# A Minibinder for a Capnocytophaga Outer Membrane Receptor

An arginine near the amino terminus of the target stood out in this binding site, its long, positively charged side chain met by glutamate and tyrosine side chains of the starting binder. The target was an outer membrane receptor for ferrienterochelin and colicins from Capnocytophaga, possibly just one domain of it. The binder was a 77-residue minibinder built from β-strands.

Target sequence: MKTIITFLCLFIIGTVSAQRKPIAALVVLDSIPLVEPQLRELALNVLDPEKIKSIKVFTGAEATDKYGDLAKEGVIVITLKPSKKKAFDKKSEKIYHPLYILDSVPLFDAKLKKVILENIDRHRVKKIEKLETKAAAKYGDAAKNGVINIELKPQKAKKQNLKDKETIFLR

Starting binder: MILFVEAKNVKFSFSKKDKIVLVELYRIRDENGDDYLVLELIIRERDDDGDEFVRRIAILFPLNPDVPNTVEFIFDD

A model of the two together, with the target as the first chain:
Amino acid sequence: MKTIITFLCLFIIGTVSAQRKPIAALVVLDSIPLVEPQLRELALNVLDPEKIKSIKVFTGAEATDKYGDLAKEGVIVITLKPSKKKAFDKKSEKIYHPLYILDSVPLFDAKLKKVILENIDRHRVKKIEKLETKAAAKYGDAAKNGVINIELKPQKAKKQNLKDKETIFLR
Amino acid sequence: MILFVEAKNVKFSFSKKDKIVLVELYRIRDENGDDYLVLELIIRERDDDGDEFVRRIAILFPLNPDVPNTVEFIFDD
Repeated sequence: MKTIITFLCLFIIGTVSAQRKPIAALVVLDSIPLVEPQLRELALNVLDPEKIKSIKVFTGAEATDKYGDLAKEGVIVITLKPSKKKAFDKKSEKIYHPLYILDSVPLFDAKLKKVILENIDRHRVKKIEKLETKAAAKYGDAAKNGVINIELKPQKAKKQNLKDKETIFLR
Repeated sequence: MILFVEAKNVKFSFSKKDKIVLVELYRIRDENGDDYLVLELIIRERDDDGDEFVRRIAILFPLNPDVPNTVEFIFDD
């Protein structure tokens, strides 16, 4: 018997882990398109998964008709749950406006900065520090009010889950 | 279990008891050379006896589908 399709499906699942490549799809986070690949990968890495309200995936012409060529490999729209800590002091935020560097990625867009910082997985934060003037100077005018660096812990393997009872494979 | 879905719009809803542990997005190429966008969710659930278990959901989206596909995952408010 040369029909090994069922066995290949099991191999594909195993080899999927070994053959994973970074996405080229557009990610839209809380209505903010993440055009830069570094921002896309950072957001997916640092967001608290429990803050996610919905994930919607388009492929094909629907994606490109709405988002253009940036979406030629699909669009992933992530909507976040409302923040319960909306009591951030907006006046303090206006007065200071520092540049935030998160895992070596500068967050220049104020809306994206707010969304990421409000929804970051707090257990991933290793260190928060203000950069000295010398170190901040490489960021130019964006650093005029100071630079806050947030260092992250290395991402741990997710091998604590002892049972994987079910794999649902949609095509 | 392998589920094949041909519907244009598919929605998956999860309860307040289900906790997302991980969301991964990546691209793969199968043995036939076809490319897919993969959304993988790892969800921790608790049964009636209080035992926790993990469910993994992997969805493969062809990058060049003949028909546009939309899938939505909704996590309870």

All structures and effects described here were computed from models of the complex and its interface, not measured.

The arginine, target Arg20, lay beside binder strands 3 and 4, which also covered the target's hydrophobic Ile23, Leu44 and Ile76. Binder strand 6 paired through its backbone with the target strand running from Lys53 to Thr59, while strands 1 and 5 engaged the target's carboxy-terminal tail. Each mutant was made from, and compared with, the best design so far.

## 1. E72W and F75E

Together, E72W and F75E were predicted to diminish binding greatly. Binder Glu72, in strand 6, had rested against target Lys56, and Phe75, in the following loop, had leaned on target Lys53 and hydrogen-bonded to its backbone. The mutant could not be placed reliably, so its contacts were unknown. Removing an acid beside a lysine and replacing an aromatic ring with a charge were both plausible liabilities. The starting design was retained.

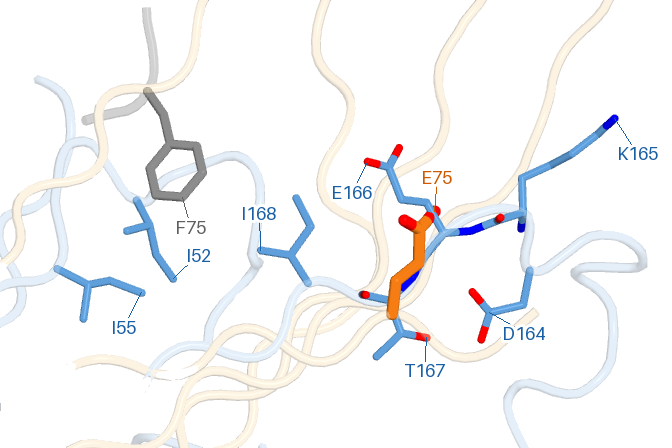
F75E, with the mutant overlaid on the earlier pose, showing the old side chain in gray, the new in orange, and target Ile52, Ile55 and Asp164 to Ile168 in blue. These views use one predicted model apiece and draw its polar contacts as dashes; the description keeps to bonds found in a majority of the models.

## 2. L41F and F73D

The pair L41F and F73D left predicted binding about the same. In binder strand 4, Phe41 settled against target Ile55, which the smaller leucine had only grazed. In strand 6, Asp73 lost the backbone hydrogen bond that Phe73 had made to that isoleucine. The binder also moved, with strand 1 giving up tail contacts for target Ile52 to Ser54. Gains and losses may have canceled, and neither mutation was kept.

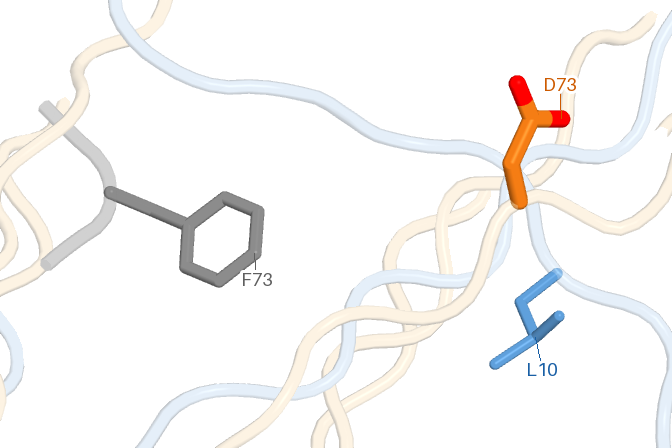
F73D near target Leu10, with the old binder overlaid on the new pose.

## 3. L3I and F73L

Combining L3I with F73L was predicted to strengthen binding. Binder Leu3, in strand 1, had touched target Ile168 and bonded to the backbone of Phe169. Ile3 lost the former contact but bonded to the backbones of both Thr167 and Phe169. Binder Leu73 preserved the backbone link to target Ile55, and binder Asp77 gained a salt bridge with target Lys81. β-branched residues such as isoleucine favor extended strands, which may have helped, although the two mutations were not tested separately. This mutant became the best design so far.

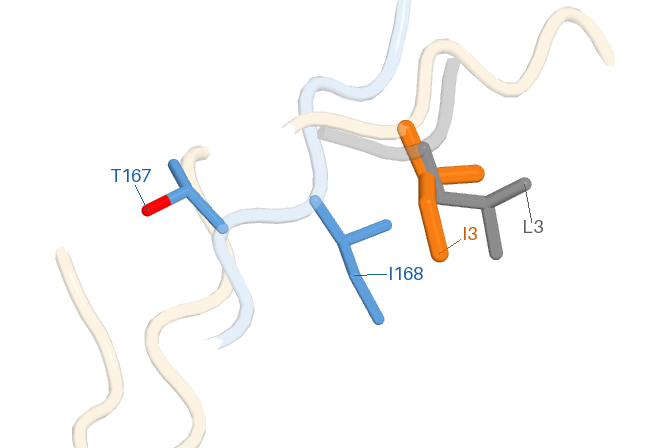
L3I beside target Thr167 and Ile168, with the old binder overlaid on the new pose.

## 4. V71I

V71I was predicted to weaken binding. Like the valine it replaced in strand 6, binder Ile71 bonded to the backbone of target Val57 and lay against Leu170. Farther away, binder Ile2 lost touch with target Ile13. The local contacts did not explain the result, though the extra carbon may have fitted poorly. Valine was retained.

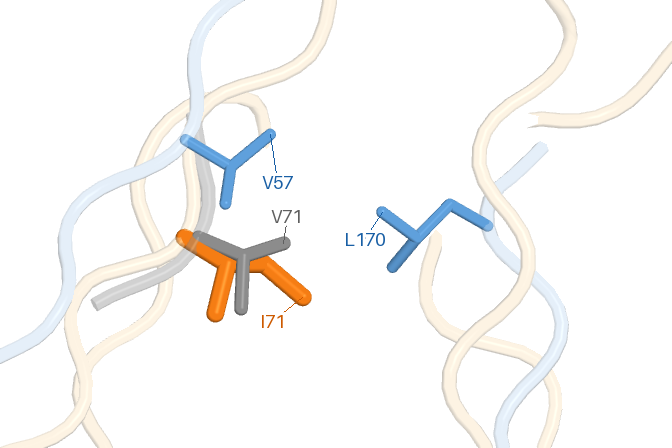
V71I with target Val57 and Leu170.

## 5. V21T

V21T made no appreciable difference to the score. Binder position 21, in strand 3, only brushed target Pro49 and Gln160, whether it held valine or the similarly shaped but polar threonine. Such a marginal position probably had little to gain or lose from a hydroxyl. The mutation was not adopted.

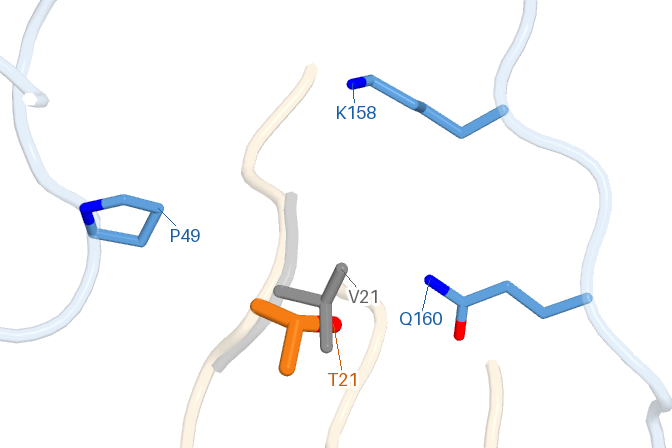
V21T with target Pro49, Lys158 and Gln160.

## 6. I28Y and L63Y

The mutant carrying I28Y and L63Y was inferior by the score. Binder Ile28, in strand 3, had skimmed the target around Ala18 to Arg20, whereas Tyr28 made firmer contact with target Ala18 and Leu162. Tyr63, in a binder loop, lay against target Glu73 as leucine had. Elsewhere, binder Leu37 parted from target Ile23, and strand 1 lost contacts. The larger rings may have gained local contact at their neighbors' expense. Both were discarded.

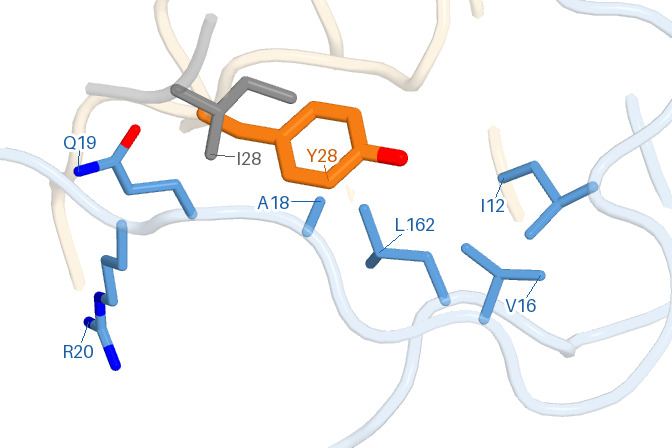
I28Y with target residues including Ala18, Gln19, Arg20 and Leu162.

## 7. I28G and A58I

Introducing I28G and A58I was predicted to diminish binding. Binder Gly28 lost the isoleucine's faint contacts. In strand 5, binder Ala58 had bonded to the backbones of target Glu166 and Ile168; Ile58 bonded instead to Ile168 and Leu170, with its side chain against Thr167 and Phe169. The tail had thus slid by two residues. Either this change of register or the flexibility of glycine within a strand could have been costly, and the mutant was set aside.

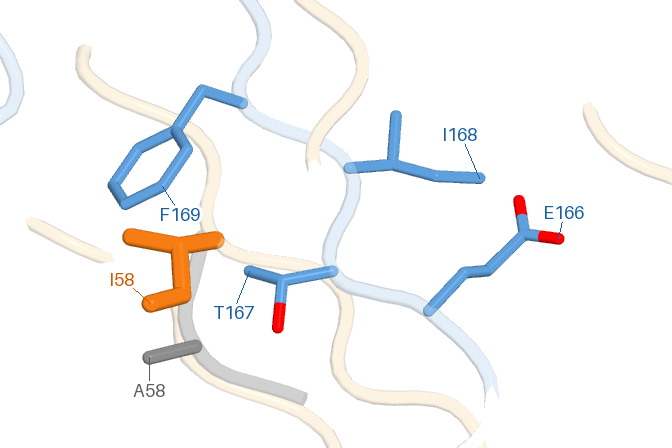
A58I with target Glu166 to Phe169.

## 8. E6N and R44N

E6N and R44N together were predicted to boost binding. Binder Glu6, in the loop after strand 1, had lain against target Arg171, and binder Arg44, in strand 4, had just reached target Gln160. Neither asparagine found a consistent partner. The binder repositioned, and its Met1 and Ile3 lost backbone bonds to target Lys165 and Thr167. These losses did not explain the gain, though the two peripheral charges were evidently dispensable as a pair. The mutant took over as the best design so far.

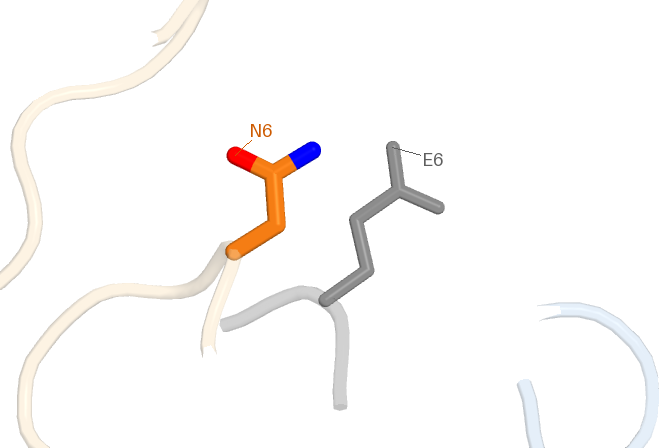
E6N, with the old binder overlaid on the new pose and no target residue near enough to draw.

## 9. E40L and L73R

With E40L and L73R, binding was predicted to weaken sharply. Binder Glu40, in strand 4, had formed a salt bridge with target Arg20, and binder Leu73 had paired with the backbone of target Ile55. No dependable arrangement of the complex emerged. Leucine cannot offset an arginine's charge, and a new arginine may have suited the lysine-rich target strand poorly, but the two effects could not be separated. Neither mutation was kept.

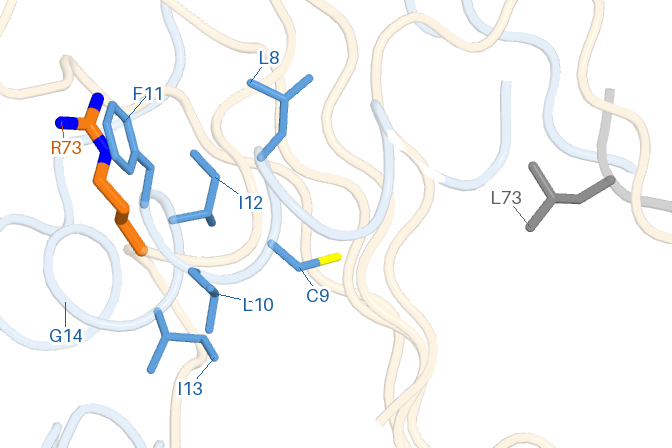
L73R near target Leu8 to Gly14, with the mutant overlaid on the earlier pose.

## 10. L37Q and V71T

L37Q with V71T proved inferior by the score. Binder Leu37, in strand 4, had covered target Ile23 and Ile76. Gln37 left them and hydrogen-bonded to the backbones of target Ala24, Ala25 and Glu73. Binder Thr71 kept its bond to target Val57 and touched Leu170. As the binder moved, its Glu24 and Tyr26 released target Arg20, and its Arg27 lost a backbone bond to target Lys21. The new polar contacts apparently did not make up for these losses, and the mutant was dropped.

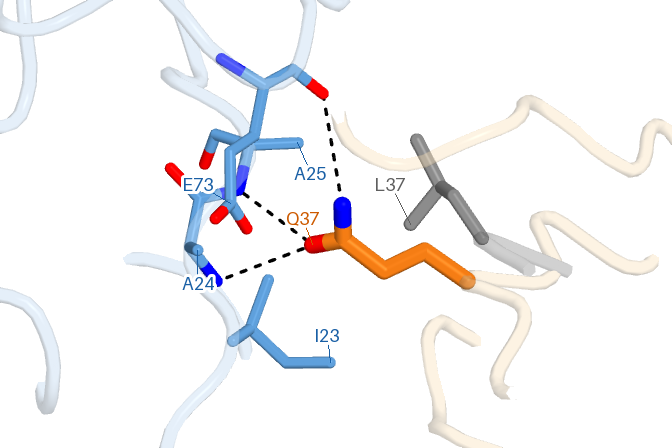
L37Q with target Ile23, Ala24, Ala25 and Glu73, the old binder overlaid on the new pose.

## 11. Y26E and L63Y

A large drop in binding was predicted for Y26E combined with L63Y. Binder Tyr26, in strand 3, had both lain against target Arg20 and hydrogen-bonded to it. Glu26, despite its complementary charge, made no lasting contact. Binder Tyr63 stayed against target Glu73 and added a bond to the backbone of Lys72. In the altered pose, binder Glu40 lost its bridge to Arg20, and binder Leu37 left target Ile23. The arginine may have needed an aromatic surface more than another acid, although L63Y could also have contributed. Both mutations were rejected.

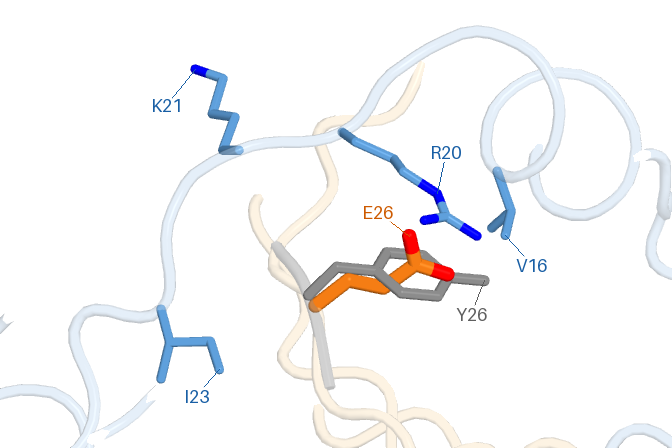
Y26E with target Val16, Arg20, Lys21 and Ile23.

## 12. P68T

P68T was superior by the score. Binder Pro68, in the loop before strand 6, had lightly touched target Thr59, Ala61 and Glu62. Thr68 remained just as peripheral, additionally brushing Gly60. Elsewhere, binder Phe12 gained contact with target Leu170, while binder Leu63 left target Glu73. The contacts offered no clear explanation, but removing proline's ring may have let the loop relax. This became the best design so far.

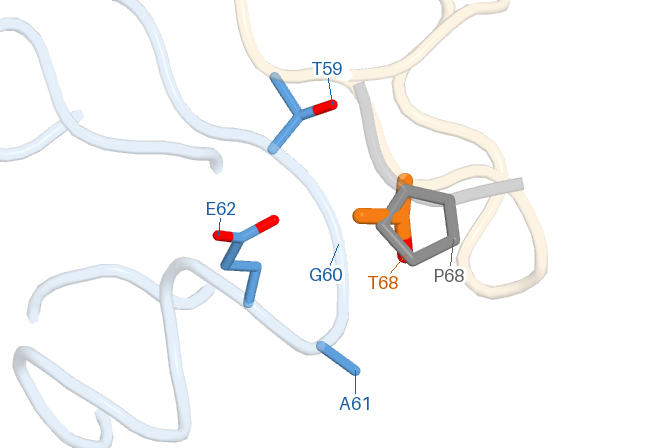
P68T with target Thr59 to Glu62, the old binder overlaid on the new pose.

## 13. L60R and F61L

L60R and F61L, neighbors in binder strand 5, were predicted to weaken binding. Binder Leu60 had only grazed target Ile13, whereas Arg60 lay against target Thr167 and Phe169 and bonded to the backbones of Ile168 and Leu170. Binder Leu61 kept the phenylalanine's contact with target Val57 and added Thr59 and Leu170. In the rearranged complex, however, binder Ile3 and Phe12 lost Leu170. The new contacts seemed to replace existing ones without improving on them, and the mutant was not pursued.

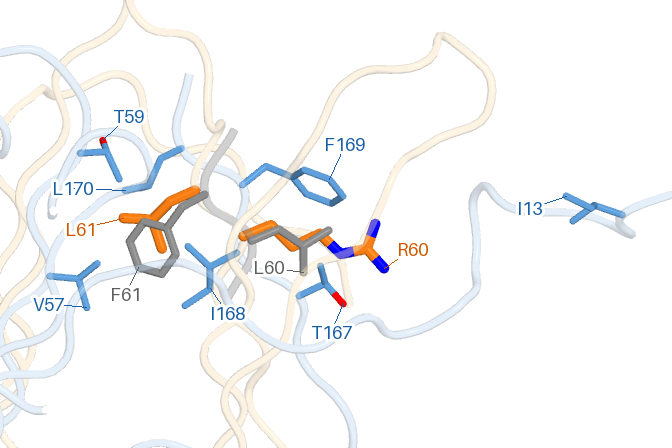
L60R and F61L with target Ile13, Val57, Thr59 and Thr167 to Leu170.

## 14. F4N and L25V

Predicted binding was essentially unchanged by F4N and L25V. Binder Phe4, in strand 1, had bonded to the backbones of target Ile168 and Leu170; Asn4 bonded to Arg171 instead, while binder Met1 found new backbone partners in the tail. In strand 3, binder Val25 still reached target Ile23, Leu44 and Ile76, suggesting that this patch accepted a smaller hydrophobic residue. The best design so far was retained.

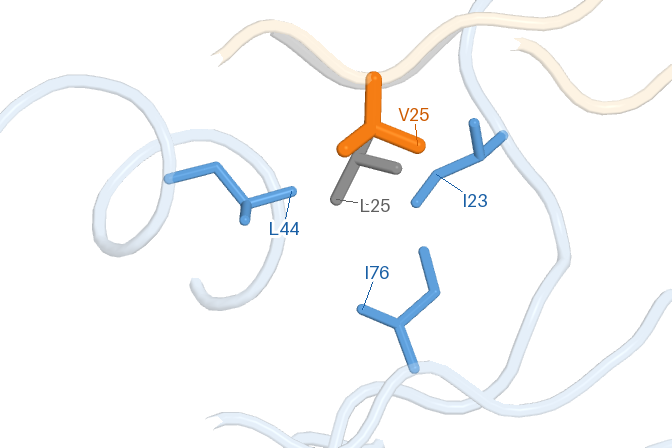
L25V with target Ile23, Leu44 and Ile76.

## 15. I20L and R27Q

I20L and R27Q, both in binder strand 3, had little net effect on the score. Binder Leu20 kept the isoleucine's contact with target Pro49 and added Ile52. Binder Gln27 gave up the arginine's salt bridge to target Glu73 but preserved the backbone bond to Lys21, touched Ile23 and bonded to the backbone of Ala24. The bridge therefore appeared replaceable in this combination. Neither mutation was carried forward.

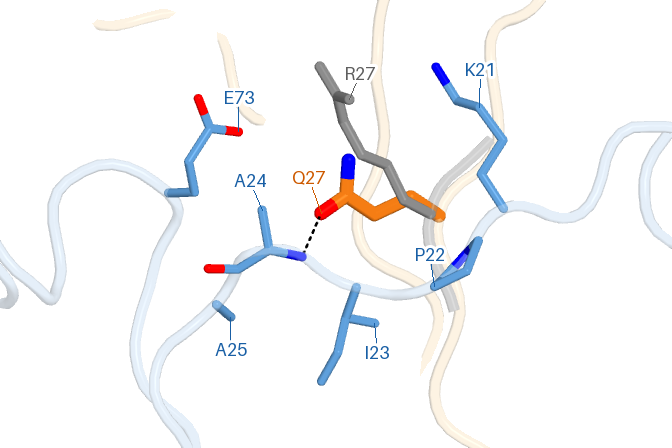
R27Q with target Lys21 to Ala25 and Glu73.

## 16. V21T

V21T, now in a later background, again neither strengthened nor weakened predicted binding appreciably. Binder Thr21 merely skimmed target Pro49, as valine had. The binder shifted, its Leu63 regaining target Glu73 and its Ile3 losing target Leu170. The position once more seemed indifferent to a hydroxyl, and valine stayed.

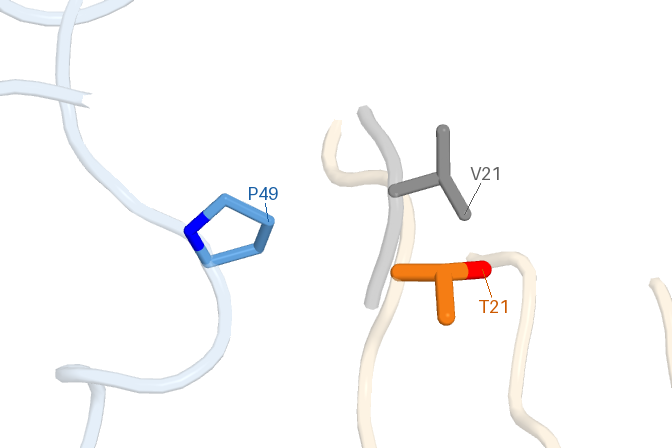
V21T beside target Pro49.

## 17. V67K and V71I

V67K together with V71I was predicted to diminish binding. Binder Val67, in the loop before strand 6, had been at the fringe of target Thr59 and Gly60; Lys67 lay against the like-charged target Arg171. Binder Ile71 kept its bond to target Val57 and touched Leu170, while binder Ile3 and Phe12 lost that leucine and binder Asn69 lost a hydrogen bond to target Thr59. The result agreed with that of V71I alone, though the lysine may have added a penalty. The mutant was discarded.

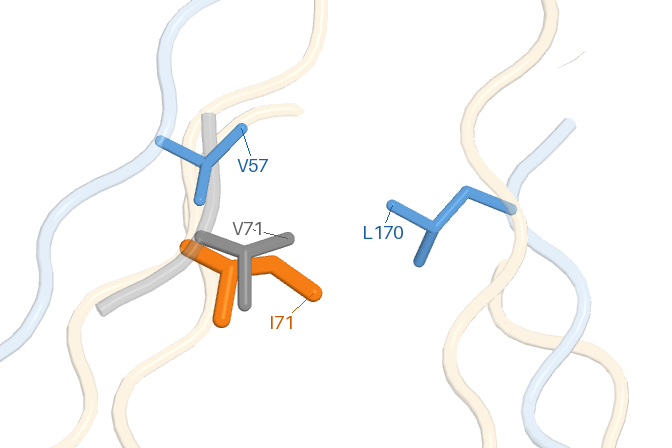
V71I with target Val57 and Leu170.

## What the predictions favored

The best design overall was mutant 12, carrying L3I, E6N, R44N, P68T and F73L. It was far superior to the starting design by the score, and its interface was modeled with confidence.

Final binder: MIIFVNAKNVKFSFSKKDKIVLVELYRIRDENGDDYLVLELIINERDDDGDEFVRRIAILFPLNPDVTNTVELIFDD

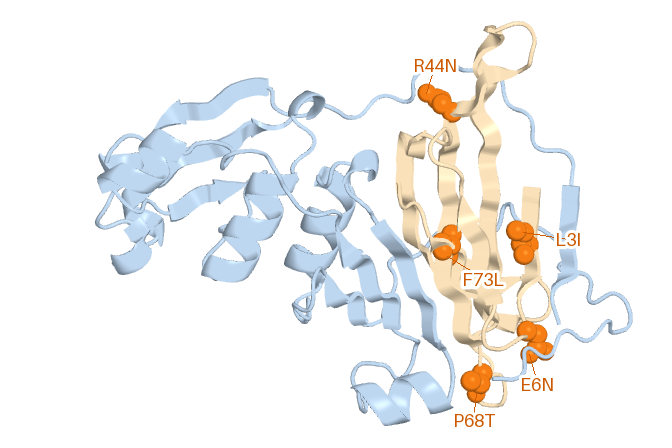
The final complex, with the target in pale blue, the binder in pale orange and the side chains that differ from the start as orange spheres.

The predictions favored a binder that paired strands with the target and surrounded Arg20. Binder Asn69, Val71, Leu73 and Phe75 followed the target backbone from Thr59 to Lys53. Valine was preferred to isoleucine at position 71, and a hydrophobic residue at 73 kept the pairing intact. Binder strand 1 held the tail, with Ile3 and Phe12 of strand 2 against target Leu170, and in the final model Asn6 also bonded to that residue's backbone. The tail changed register readily, so extra contacts there were a poor guide to improvement.

Target Arg20 was best served by acids at binder positions 24 and 40 and tyrosine at 26. The adjacent patch of target Ile23, Leu44 and Ile76 suited aliphatic side chains at binder positions 25 and 37. At the margins, threonine was favored over proline at 68, asparagines at 6 and 44 were favored as a pair, and position 21 accepted valine or threonine.

The predictions argued against stripping Arg20 of its partners, making position 37 polar, placing tyrosine at 63, putting arginine at 73, or replacing Glu72 and Phe75 together. Each of these warnings came from double mutants, so the share of any single mutation remained uncertain.